Recognition of a Methanobrevibacter DUF2283 protein by an antibody Fv

The target is a DUF2283 domain-containing protein from Methanobrevibacter, and the sequence shown may be a single domain of it.

Target sequence: MISKTFKAETDYDYDLDIYSITSCEDFDFKRSLEIEEGIILDFDINDIPISIEILDISERLNLNKKQVQSSNAHMKVKSSKDILEVCITFYVKIQEREISETIDSKIVNSYNIPEMEYITV

The binder is an antibody Fv with a heavy chain (HC) and a light chain (LC), each numbered sequentially. Residues without a chain label belong to the target.

Starting binder: VH: QVQLQQSGPELVRPGVSVKISCKGSGYTSTDYSLHWVKQSHAESLEWIGVIYSDDGDTNYNQKFKDKATMTVDISSSTAYLELARLTSEDSAIYYCARIPSYYTKSHYWGQGTLVTVSS VL: DIVMTQTPKFLLVSAGDKVTITCKASQSINRGITWYQQKPGQSPKLLIYYAFIRYTGVPDRFTGSGYGTDFTFTISTVQAEDLAVYFCQQSKKKPNTFGGGTKVEIK

This is the structural model for those sequences.
């Protein structure tokens, strides 16, 4: 299993309630995969994951938009021969405590994404 | 079921102010944004600004900062756009709009409010 | 302000034709673009948001694509009821800005 770590930036579109984690590296966008309804994983021309977008994030996490706006998140994508696994971990500050929430998704690796593990920092 | 109903047309003289209402129904005071848009003619749409339902916070297009005031009354689900010191350049259709939410299906534009400024 | 350059300004097409409308942003907006349809005498209606997501109830002949600065809106087989002005709008950076619109007429 080969593992690649890359720096990413988070962005919250307050008006659309869409949260994104996007690689800070230069990339040439190729295609998107809706890994579940309202969660989109984006790939570059080398089939490397470069971005994820999560629609209706405040409702998914049961948070208000201000809490989402102040959150940070990390993404881990693990591709195996048959399965693409995505884990997104949110760190939410409530008062003076930080709690974490996760979104996990598994789908068939129908795009033959190379066996790798991708982790954002 | 969810809709935005705006107040009726305004015919006014230069120099006065008008206050347009935008009443929502079928939803509660949740974390949503309400946008105001000016349409001067068929191909001229301008974003006036946004007001947030949870705290009444606003973000104005700088062009409209001294012209427009957005407010919200959460208890009546009604938002307001006040236009000050009207001139003929303010004659337009003004829309309120709620931005879409994928799972709640809550995208709506009001029917528009025609403001006509004449001497 | 981010300038949205929308082309073409006018299309005269026959029913069944493919319509393609483009918007170019003056700087990257990732996917922060929305496509509206405005029929004569009506308020704008949302068709596509976040570059490619079709709003509920919108027919599948309407599609959007793009990332960054170059965006495309397509009507695969235009129908008579599609006569309207179409607008793009970016919402990535305040103030939100609209394209100049595209009037589509059916002959």
């Amino acid at each position: 299993m080969i593992s690649k770590t890359f720096k990413a930036e988070t962005d919250y579109d307050y008006d659309l309630d869409i949260y994104s984690i996007t690689s800070c590296e230069d990339f040439d966008f190729k295609r998107s995969l809706e890994i579940e309804e309202g969660i989109i994983l984006d790939f570059d021309i080398n089939d490397i994951p470069i971005s994820i977008e999560i629609l209706d994030i405040s409702e998914r996490l049961n948070l208000n938009k201000k809490q989402v706006q102040s959150s940070n998140a990390h993404m881990k994508v693990k591709s195996s021969k048959d399965i693409l696994e995505v884990c997104i971990t949110f760190y939410v500050k409530i008062q003076e405590r930080e709690i974490s929430e996760t979104i996990d998704s598994k789908i068939v690796n129908s795009y033959n994404i190379p066996e790798m593990e991708y982790i954002t920092v | 079921q969810v809709q935005l109903q705006q107040s009726g047309p305004e015919l006014v003289r230069p120099g006065v102010s008008v206050k347009i209402s935008c009443k929502g129904s079928g939803y509660t005071s949740t974390d949503y944004s309400l946008h105001w848009v000016k349409q001067s003619h068929a191909e001229s749409l301008e974003w006036i600004g946004v007001i947030y339902s949870d705290d009444g916070d606003t973000n104005y297009n700088q062009k409209f900062k001294d012209k427009a005031t957005m407010t919200v009354d959460i208890s009546s689900s009604t938002a307001y756009l006040e236009l000050a010191r009207l001139t003929s350049e303010d004659s337009a259709i003004y829309y309120c709009a709620r931005i879409p939410s994928y799972y709640t299906k809550s995208h709506y534009w009001g029917q528009g409010t025609l403001v006509t400024v004449s001497s | 302000d981010i300038v949205m350059t929308q082309t073409p300004k006018f299309l005269l097409v026959s029913a069944g034709d493919k319509v393609t409308i483009t918007c170019k942003a003056s700087q990257s907006i990732n996917r922060g673009i929305t496509w509206y349809q405005q029929k004569p005498g009506q308020s704008p209606k949302l068709l596509i948001y976040y570059a490619f997501i079709r709003y509920t109830g919108v027919p599948d002949r309407f599609t959007g694509s793009g990332y960054g600065t170059d965006f495309t809106f397509t009507i695969s087989t235009v129908q008579a009821e599609d006569l309207a002005v179409y607008f793009c709008q970016q919402s990535k950076k305040k103030p939100n800005t609209f394209g100049g619109g595209t009037k589509v007429e059916i002959k």

The site is largely acidic, with hydrophobic patches. Its strands present Asp11, Asp13, Asp42 and Glu53 along with Ile18, Ile40 and Leu55. Loops supply Tyr14, Asp15, Leu16, Phe27, Phe29 and Asp56, while Glu59, Lys65 and Lys66 lie in helices.

Every structure and every effect on binding described here comes from computational prediction, not measurement. Each round mutates the best design so far, called the parent, and is judged against it.

Round 1. HC Ser33Asn + HC Asp57Thr leaves the Fv an equally good binder, by prediction. In CDR-H1, HC Asn33 hydrogen-bonds to Asp15, which the serine only brushes. In CDR-H2, HC Thr57 gives up the aspartate's marginal contact with Lys66. Either both changes matter little or they cancel, and the parent stays.

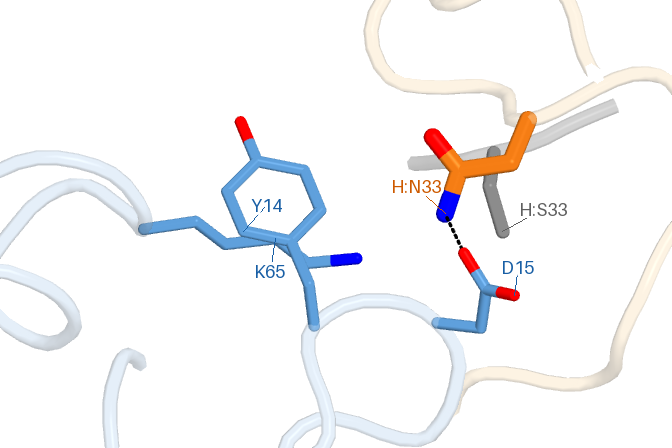
HC Ser33Asn near target Tyr14, Asp15 and Lys65, with the old side chain in gray, the new one in orange and target residues in blue. Each close-up shows one of several predicted models, with close polar atoms joined by dashes; only those that persist from model to model count as bonds in the text.

Round 2. The predicted binding outcome for HC Asp31Phe + HC Tyr103Trp, with the parent as the point of comparison, is a loss. HC Tyr103, in CDR-H3, rests against Asp56 and makes a backbone hydrogen bond to it, while HC Asp31, in CDR-H1, grazes Asn64 and Lys65. Neither new ring finds a lasting partner. The lost Asp56 contacts may contribute, but the mutations cannot be separated, and both are dropped.

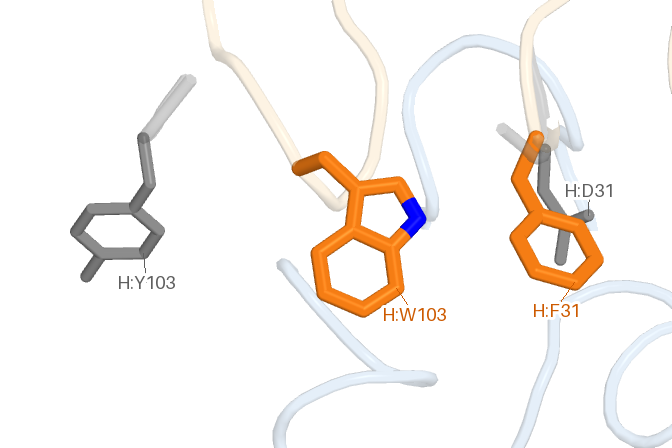
HC Tyr103Trp and HC Asp31Phe, with the old binder laid onto the new pose and no target residue close enough to be drawn.

Round 3. Through LC Lys94Glu the binder is modified in CDR-L3, and its computed affinity holds steady. The lysine's salt bridge with Asp15 disappears, and the glutamate makes no stable contact. Elsewhere, HC Ser33 settles against Tyr14 and LC Tyr50 hydrogen-bonds to Glu53. The bridge appears dispensable, or at least replaceable. The parent is retained.

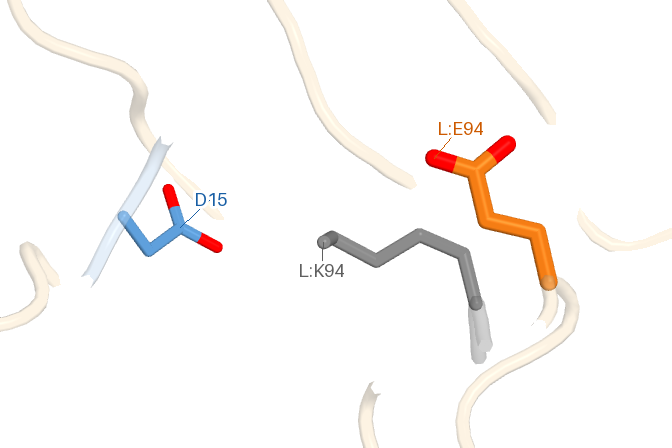
LC Lys94Glu beside target Asp15.

Round 4. Following HC Asp31Ala + HC Asp57Asn + LC Arg31Tyr, predicted binding is greatly reduced. The variant cannot be placed reliably on the target and is discarded. In the parent, the two aspartates have only glancing contacts, whereas LC Arg31, in CDR-L1, lies against Phe29, hydrogen-bonds to Ser32 and forms salt bridges with Asp42 and Glu53. Tyrosine has no charge to offer those carboxylates, making it the likeliest cause, though it is not tested alone.

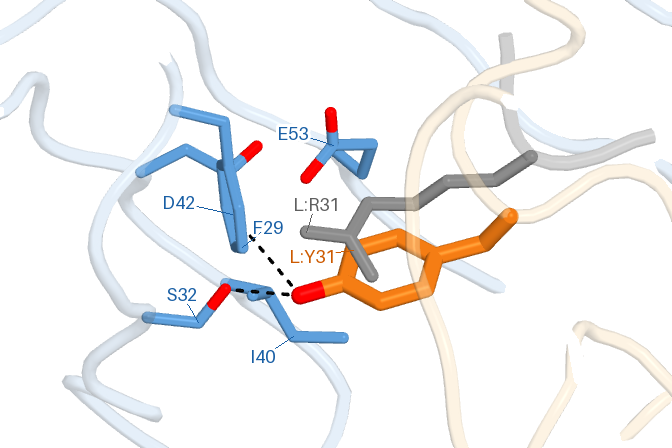
LC Arg31Tyr among target Phe29, Ser32, Ile40, Asp42 and Glu53.

Round 5. Of the two, the parent and the HC Tyr102Pro variant, the better predicted binder is the variant. The CDR-H3 tyrosine contacts Glu37 and Leu55, with hydrogen bonds to Glu37 and, through the backbone, Asp56. Proline trades all this for packing against Leu16. LC Asn30 gains a hydrogen bond to Thr22 and LC Tyr50 one to Glu53, while the HC Tyr103 backbone bond and the LC Lys94 salt bridge go. Since proline restricts the backbone, a better-fitting loop shape is a plausible explanation. The variant becomes the parent.

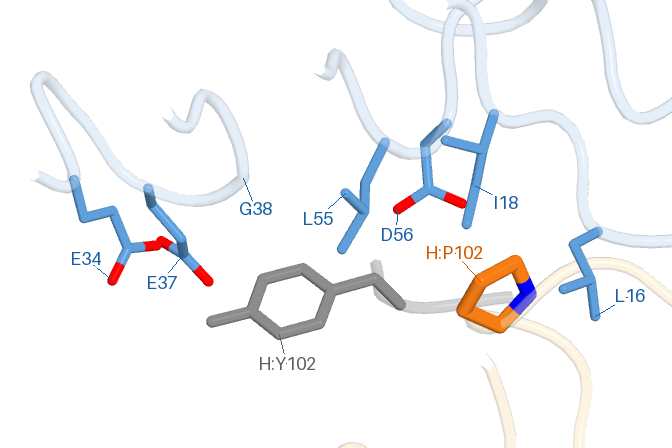
HC Tyr102Pro with target residues including Leu16, Glu37, Leu55 and Asp56.

Round 6. The LC Arg31Ile + LC Tyr49Phe + LC Ser91Asn form is predicted to grip the target less tightly. LC Ile31 touches Ile40 and Glu53 but cannot reproduce the arginine's salt bridges or its bond to Ser32. Framework residue LC Phe49 moves from Leu16 to Leu55, and LC Asn91, in CDR-L3, exchanges a hydrogen bond to Asp13 for contact with Leu16. The pose shifts, and HC Ser33 and HC His35 lose their bonds to Asp15, although HC Tyr52 gains one. Suspicion again falls on removing the arginine, without proof. The parent stands.

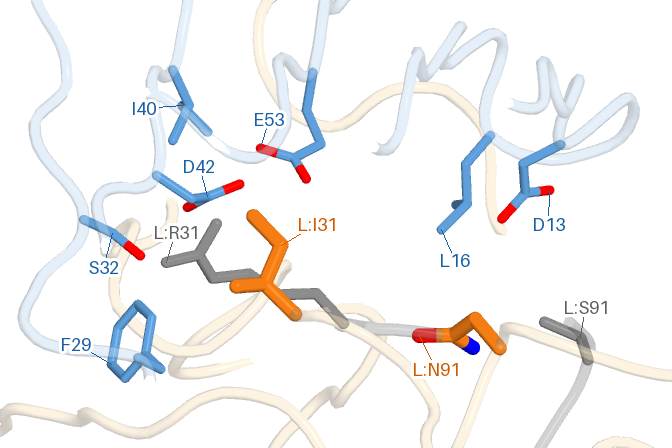
LC Arg31Ile and LC Ser91Asn with target residues including Asp13, Leu16, Ile40, Asp42 and Glu53.

Round 7. HC Asp31Pro leaves the modelled strength of binding about where it was. In this parent the aspartate lies against Lys65 and hydrogen-bonds to its backbone, whereas proline has no persistent contact. This CDR-H1 position therefore seems to contribute little, and the mutation is not kept.

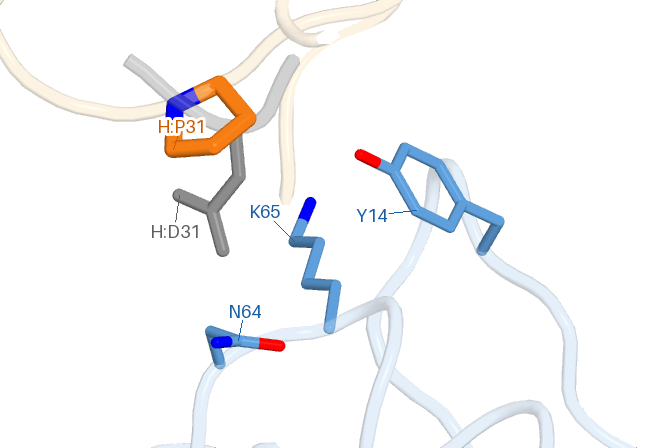
HC Asp31Pro near target Tyr14, Asn64 and Lys65.

Round 8. For HC Tyr103Pro + HC His107Phe, the computed outcome against the parent is a gain. Both lie in CDR-H3. HC Pro103 abandons the tyrosine's packing on Asp56 and only skims Glu59, but HC Phe107 reaches Leu16, where histidine has no steady contact. A few contacts elsewhere lapse, including the LC Tyr50 bond to Glu53. A nonpolar ring suits the leucine, and a second proline may stiffen the loop, so either could be responsible. Both are carried forward.

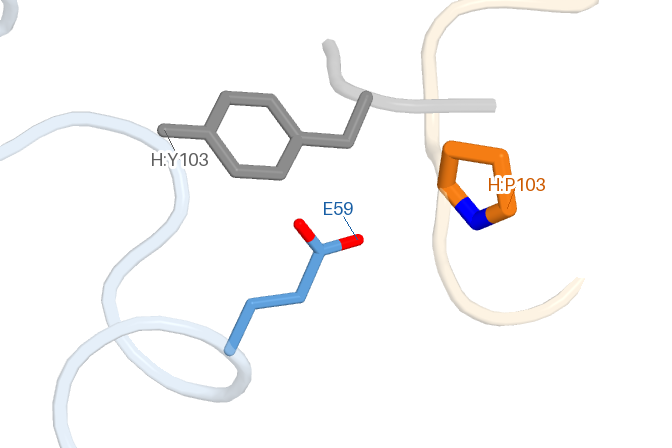
HC Tyr103Pro near target Glu59, with the old binder laid onto the new pose.

Round 9. With LC Ser91Ile as the modification, the binder's predicted affinity falls. The serine lightly touches Asp13. Isoleucine meets Leu16 instead, and HC Pro102 loses its packing on Lys65. The branched side chain may disturb the seating of CDR-H3, but the contacts do not settle the matter. Added hydrophobic contact with Leu16 is evidently no guarantee of a gain, and serine remains.

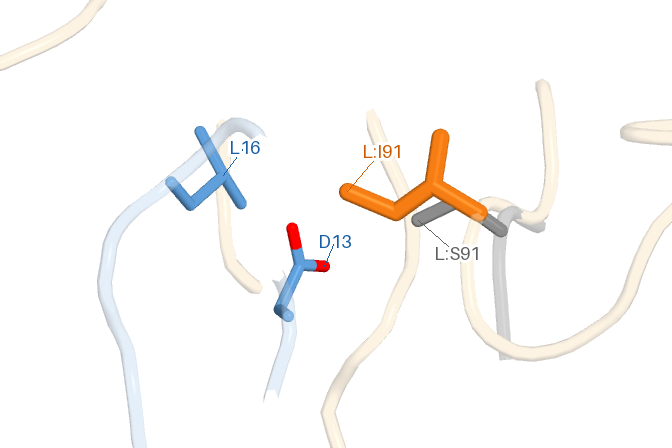
LC Ser91Ile with target Asp13 and Leu16.

Round 10. Following LC Phe52Tyr, computed binding is essentially unaltered. Either ring at this CDR-L2 position lies against Ile40, and the added hydroxyl finds no partner on the target. Hydrogen bonds appear from LC Tyr50 to Glu53 and from LC Ser91 to Asp13, without a clear benefit. The parent is unchanged.

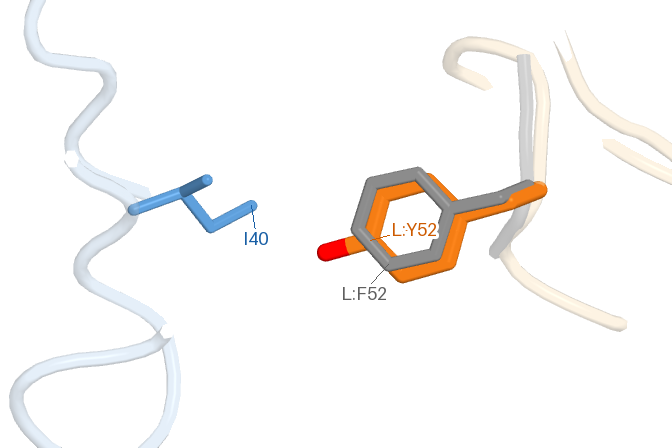
LC Phe52Tyr beside target Ile40.

Round 11. Between the parent and the HC Pro102Ser + LC Asn30Gln + LC Tyr49Asp variant, the better predicted binder is the parent, by a wide margin. HC Pro102 by now packs against Asp17, Glu59 and Lys65, none of which serine holds. LC Asp49 forfeits the tyrosine's contact with Leu16 and brings negative charge toward an acidic surface. LC Gln30, in CDR-L1, preserves the hydrogen bond to Thr22, so the other two mutations are the likelier causes. None is adopted.

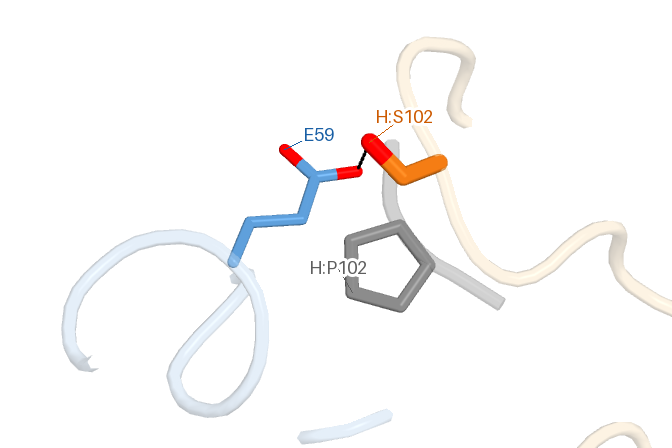
HC Pro102Ser near target Glu59, with the old binder laid onto the new pose.

Round 12. The HC Pro100Glu + HC Ser101Thr + LC Phe52Tyr form grips the target more tightly in the prediction. Both original CDR-H3 residues merely graze Lys65. HC Glu100 has no stable partner, but HC Thr101 packs against Asp15 and makes a backbone hydrogen bond to Lys65. HC Lys105 now reaches Leu16, LC Tyr50 bonds to Glu53, and LC Tyr52 stays on Ile40. Because the LC mutation is neutral in round 10, the gain probably comes from the HC pair. All three enter the new parent.

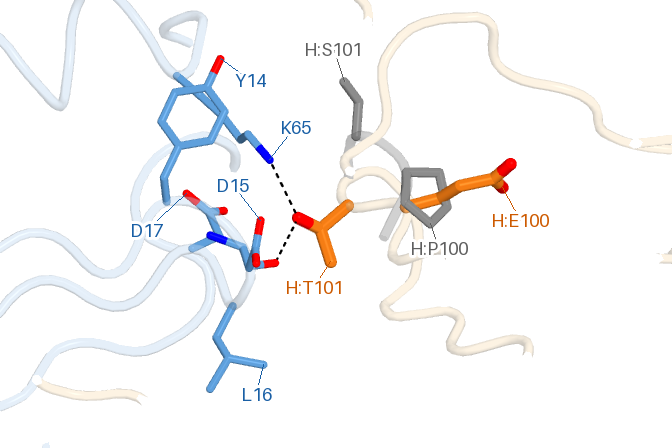
HC Ser101Thr and HC Pro100Glu with target residues including Asp15, Leu16 and Lys65.

Round 13. HC Ser33Arg + LC Tyr50Arg leaves the Fv a weaker predicted binder. HC Arg33 turns a hydrogen bond with Asp15 into a salt bridge and touches Tyr14. In CDR-L2, LC Tyr50 spans Leu16, Ile18, Glu53 and Leu55; arginine forms salt bridges with Asp13 and Glu53 but loses Leu55. Despite new contacts from HC Asp31 and HC Tyr52, CDR-H3 lets go of Glu59 and Lys65. Complementary charge apparently fails to repay the disturbed fit, and the parent is kept.

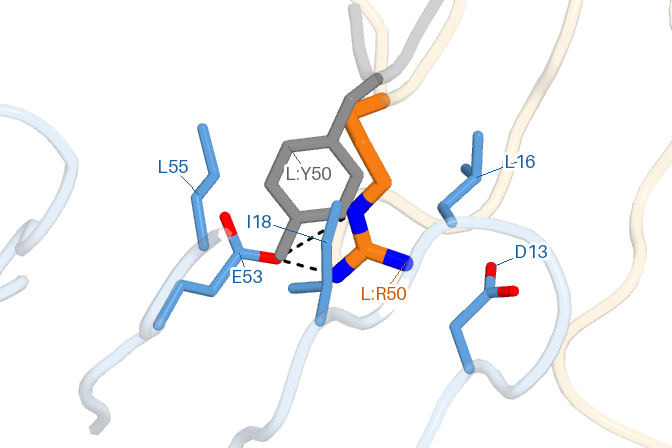
LC Tyr50Arg among target Asp13, Leu16, Ile18, Glu53 and Leu55.

Round 14. Measured against the parent in computation only, the outcome for HC Ile99Val + LC Tyr50Leu is a loss. HC Val99, in CDR-H3, touches Asp15 as isoleucine does. LC Leu50 keeps Ile18 and Leu55 but loses Leu16 and, lacking a polar group, the hydrogen bond to Glu53. HC Lys105 also stops packing on Leu16, and LC Tyr52 on Ile40. The leucine is the more probable cause, and the pair is set aside.

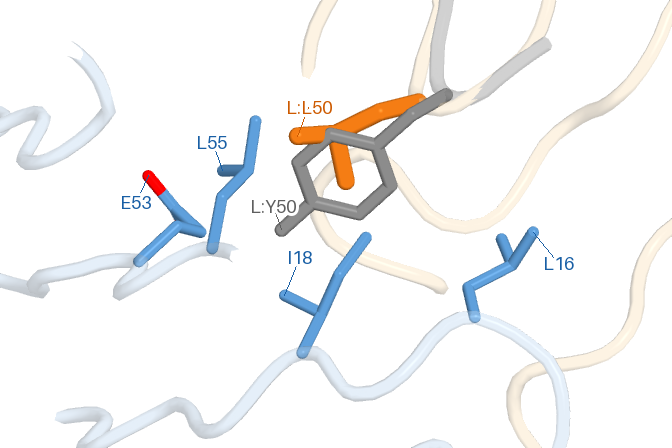
LC Tyr50Leu among target Leu16, Ile18, Glu53 and Leu55.

Round 15. Through LC Tyr52Phe the original ring is restored, and predicted affinity holds steady. Packing on Ile40 persists, while framework residue LC Tyr67 loses a contact with Asp42. The hydroxyl again seems unimportant, which supports assigning the round 12 gain to CDR-H3. The parent keeps its tyrosine.

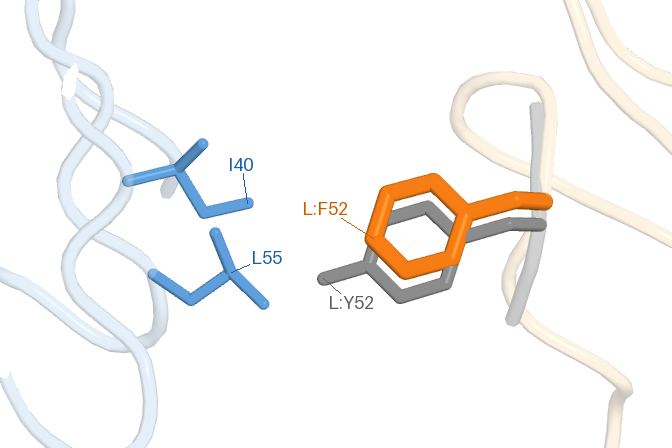
LC Tyr52Phe with target Ile40 and Leu55.

Round 16. Following LC Tyr50Asn + LC Ser91Phe, modelled binding is about the same. LC Asn50 gives up Leu16 and Leu55 but retains Ile18 and the hydrogen bond to Glu53. LC Phe91 packs against Asp15 and Leu16, perhaps replacing what the tyrosine supplied. CDR-H3 loses its Lys65 contacts, while HC Pro102 gains Asp17 and Asp56 and HC Asp31 forms a salt bridge with Lys65. LC position 91 can thus hold a large residue, at least beside a smaller one at LC position 50. The parent stays.

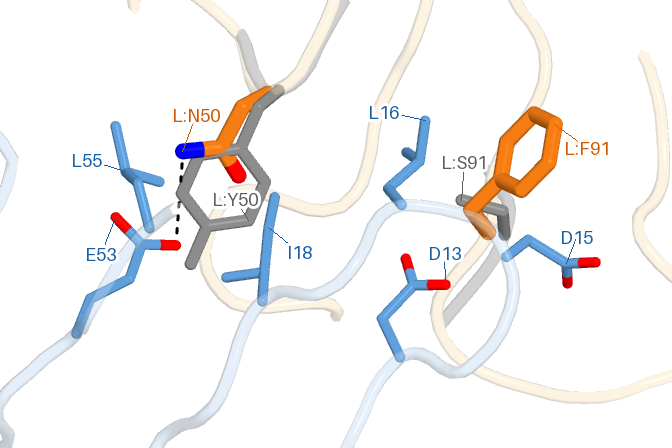
LC Tyr50Asn and LC Ser91Phe with target residues including Asp15, Leu16, Ile18 and Glu53.

The best design overall is that of round 12, predicted to bind far better than the start and with a confidently modelled interface. It carries HC Pro100Glu + HC Ser101Thr + HC Tyr102Pro + HC Tyr103Pro + HC His107Phe + LC Phe52Tyr.

Final binder: VH: QVQLQQSGPELVRPGVSVKISCKGSGYTSTDYSLHWVKQSHAESLEWIGVIYSDDGDTNYNQKFKDKATMTVDISSSTAYLELARLTSEDSAIYYCARIETPPTKSFYWGQGTLVTVSS VL: DIVMTQTPKFLLVSAGDKVTITCKASQSINRGITWYQQKPGQSPKLLIYYAYIRYTGVPDRFTGSGYGTDFTFTISTVQAEDLAVYFCQQSKKKPNTFGGGTKVEIK

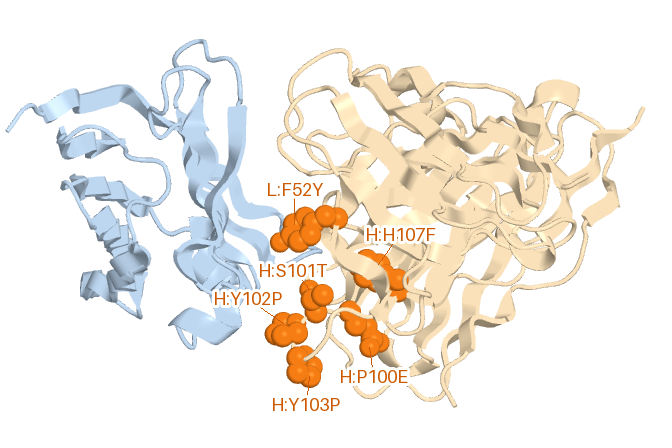
The whole final complex, with the target in pale blue, the binder in pale orange and side chains that differ from the start as orange spheres.

The predictions favor arginine at LC position 31, facing Ser32, Asp42 and Glu53, and a compact, proline-bearing stretch of CDR-H3, with HC Thr101 and HC Pro102 against Asp15, Glu59 and Lys65. Only the proline at HC position 102 shows a gain on its own. Leu16 is best covered by the rings of HC Phe107, LC Tyr49 and LC Tyr50, with HC Lys105 alongside, bridging to Asp56. LC position 50 appears to want an uncharged hydrogen-bond donor for Glu53, and either phenylalanine or tyrosine at LC position 52 serves for Ile40. In the final model, HC Ser33 and HC His35 also bond to Asp15, HC Asp54 and HC Asp55 pair with Lys66, LC Lys92 pairs with Asp11, and HC Tyr52 and LC Tyr67 meet the target's aromatic loop residues.

The predictions disfavor isoleucine at LC position 91. On the weaker evidence of combined mutations, they also disfavor removing LC Arg31 or HC Pro102, placing an acid at LC position 49 or tryptophan at HC position 103, and putting leucine at LC position 50. Acidic as the site is, adding arginines at HC position 33 and LC position 50 does not help: close fit appears to count for more than extra salt bridges.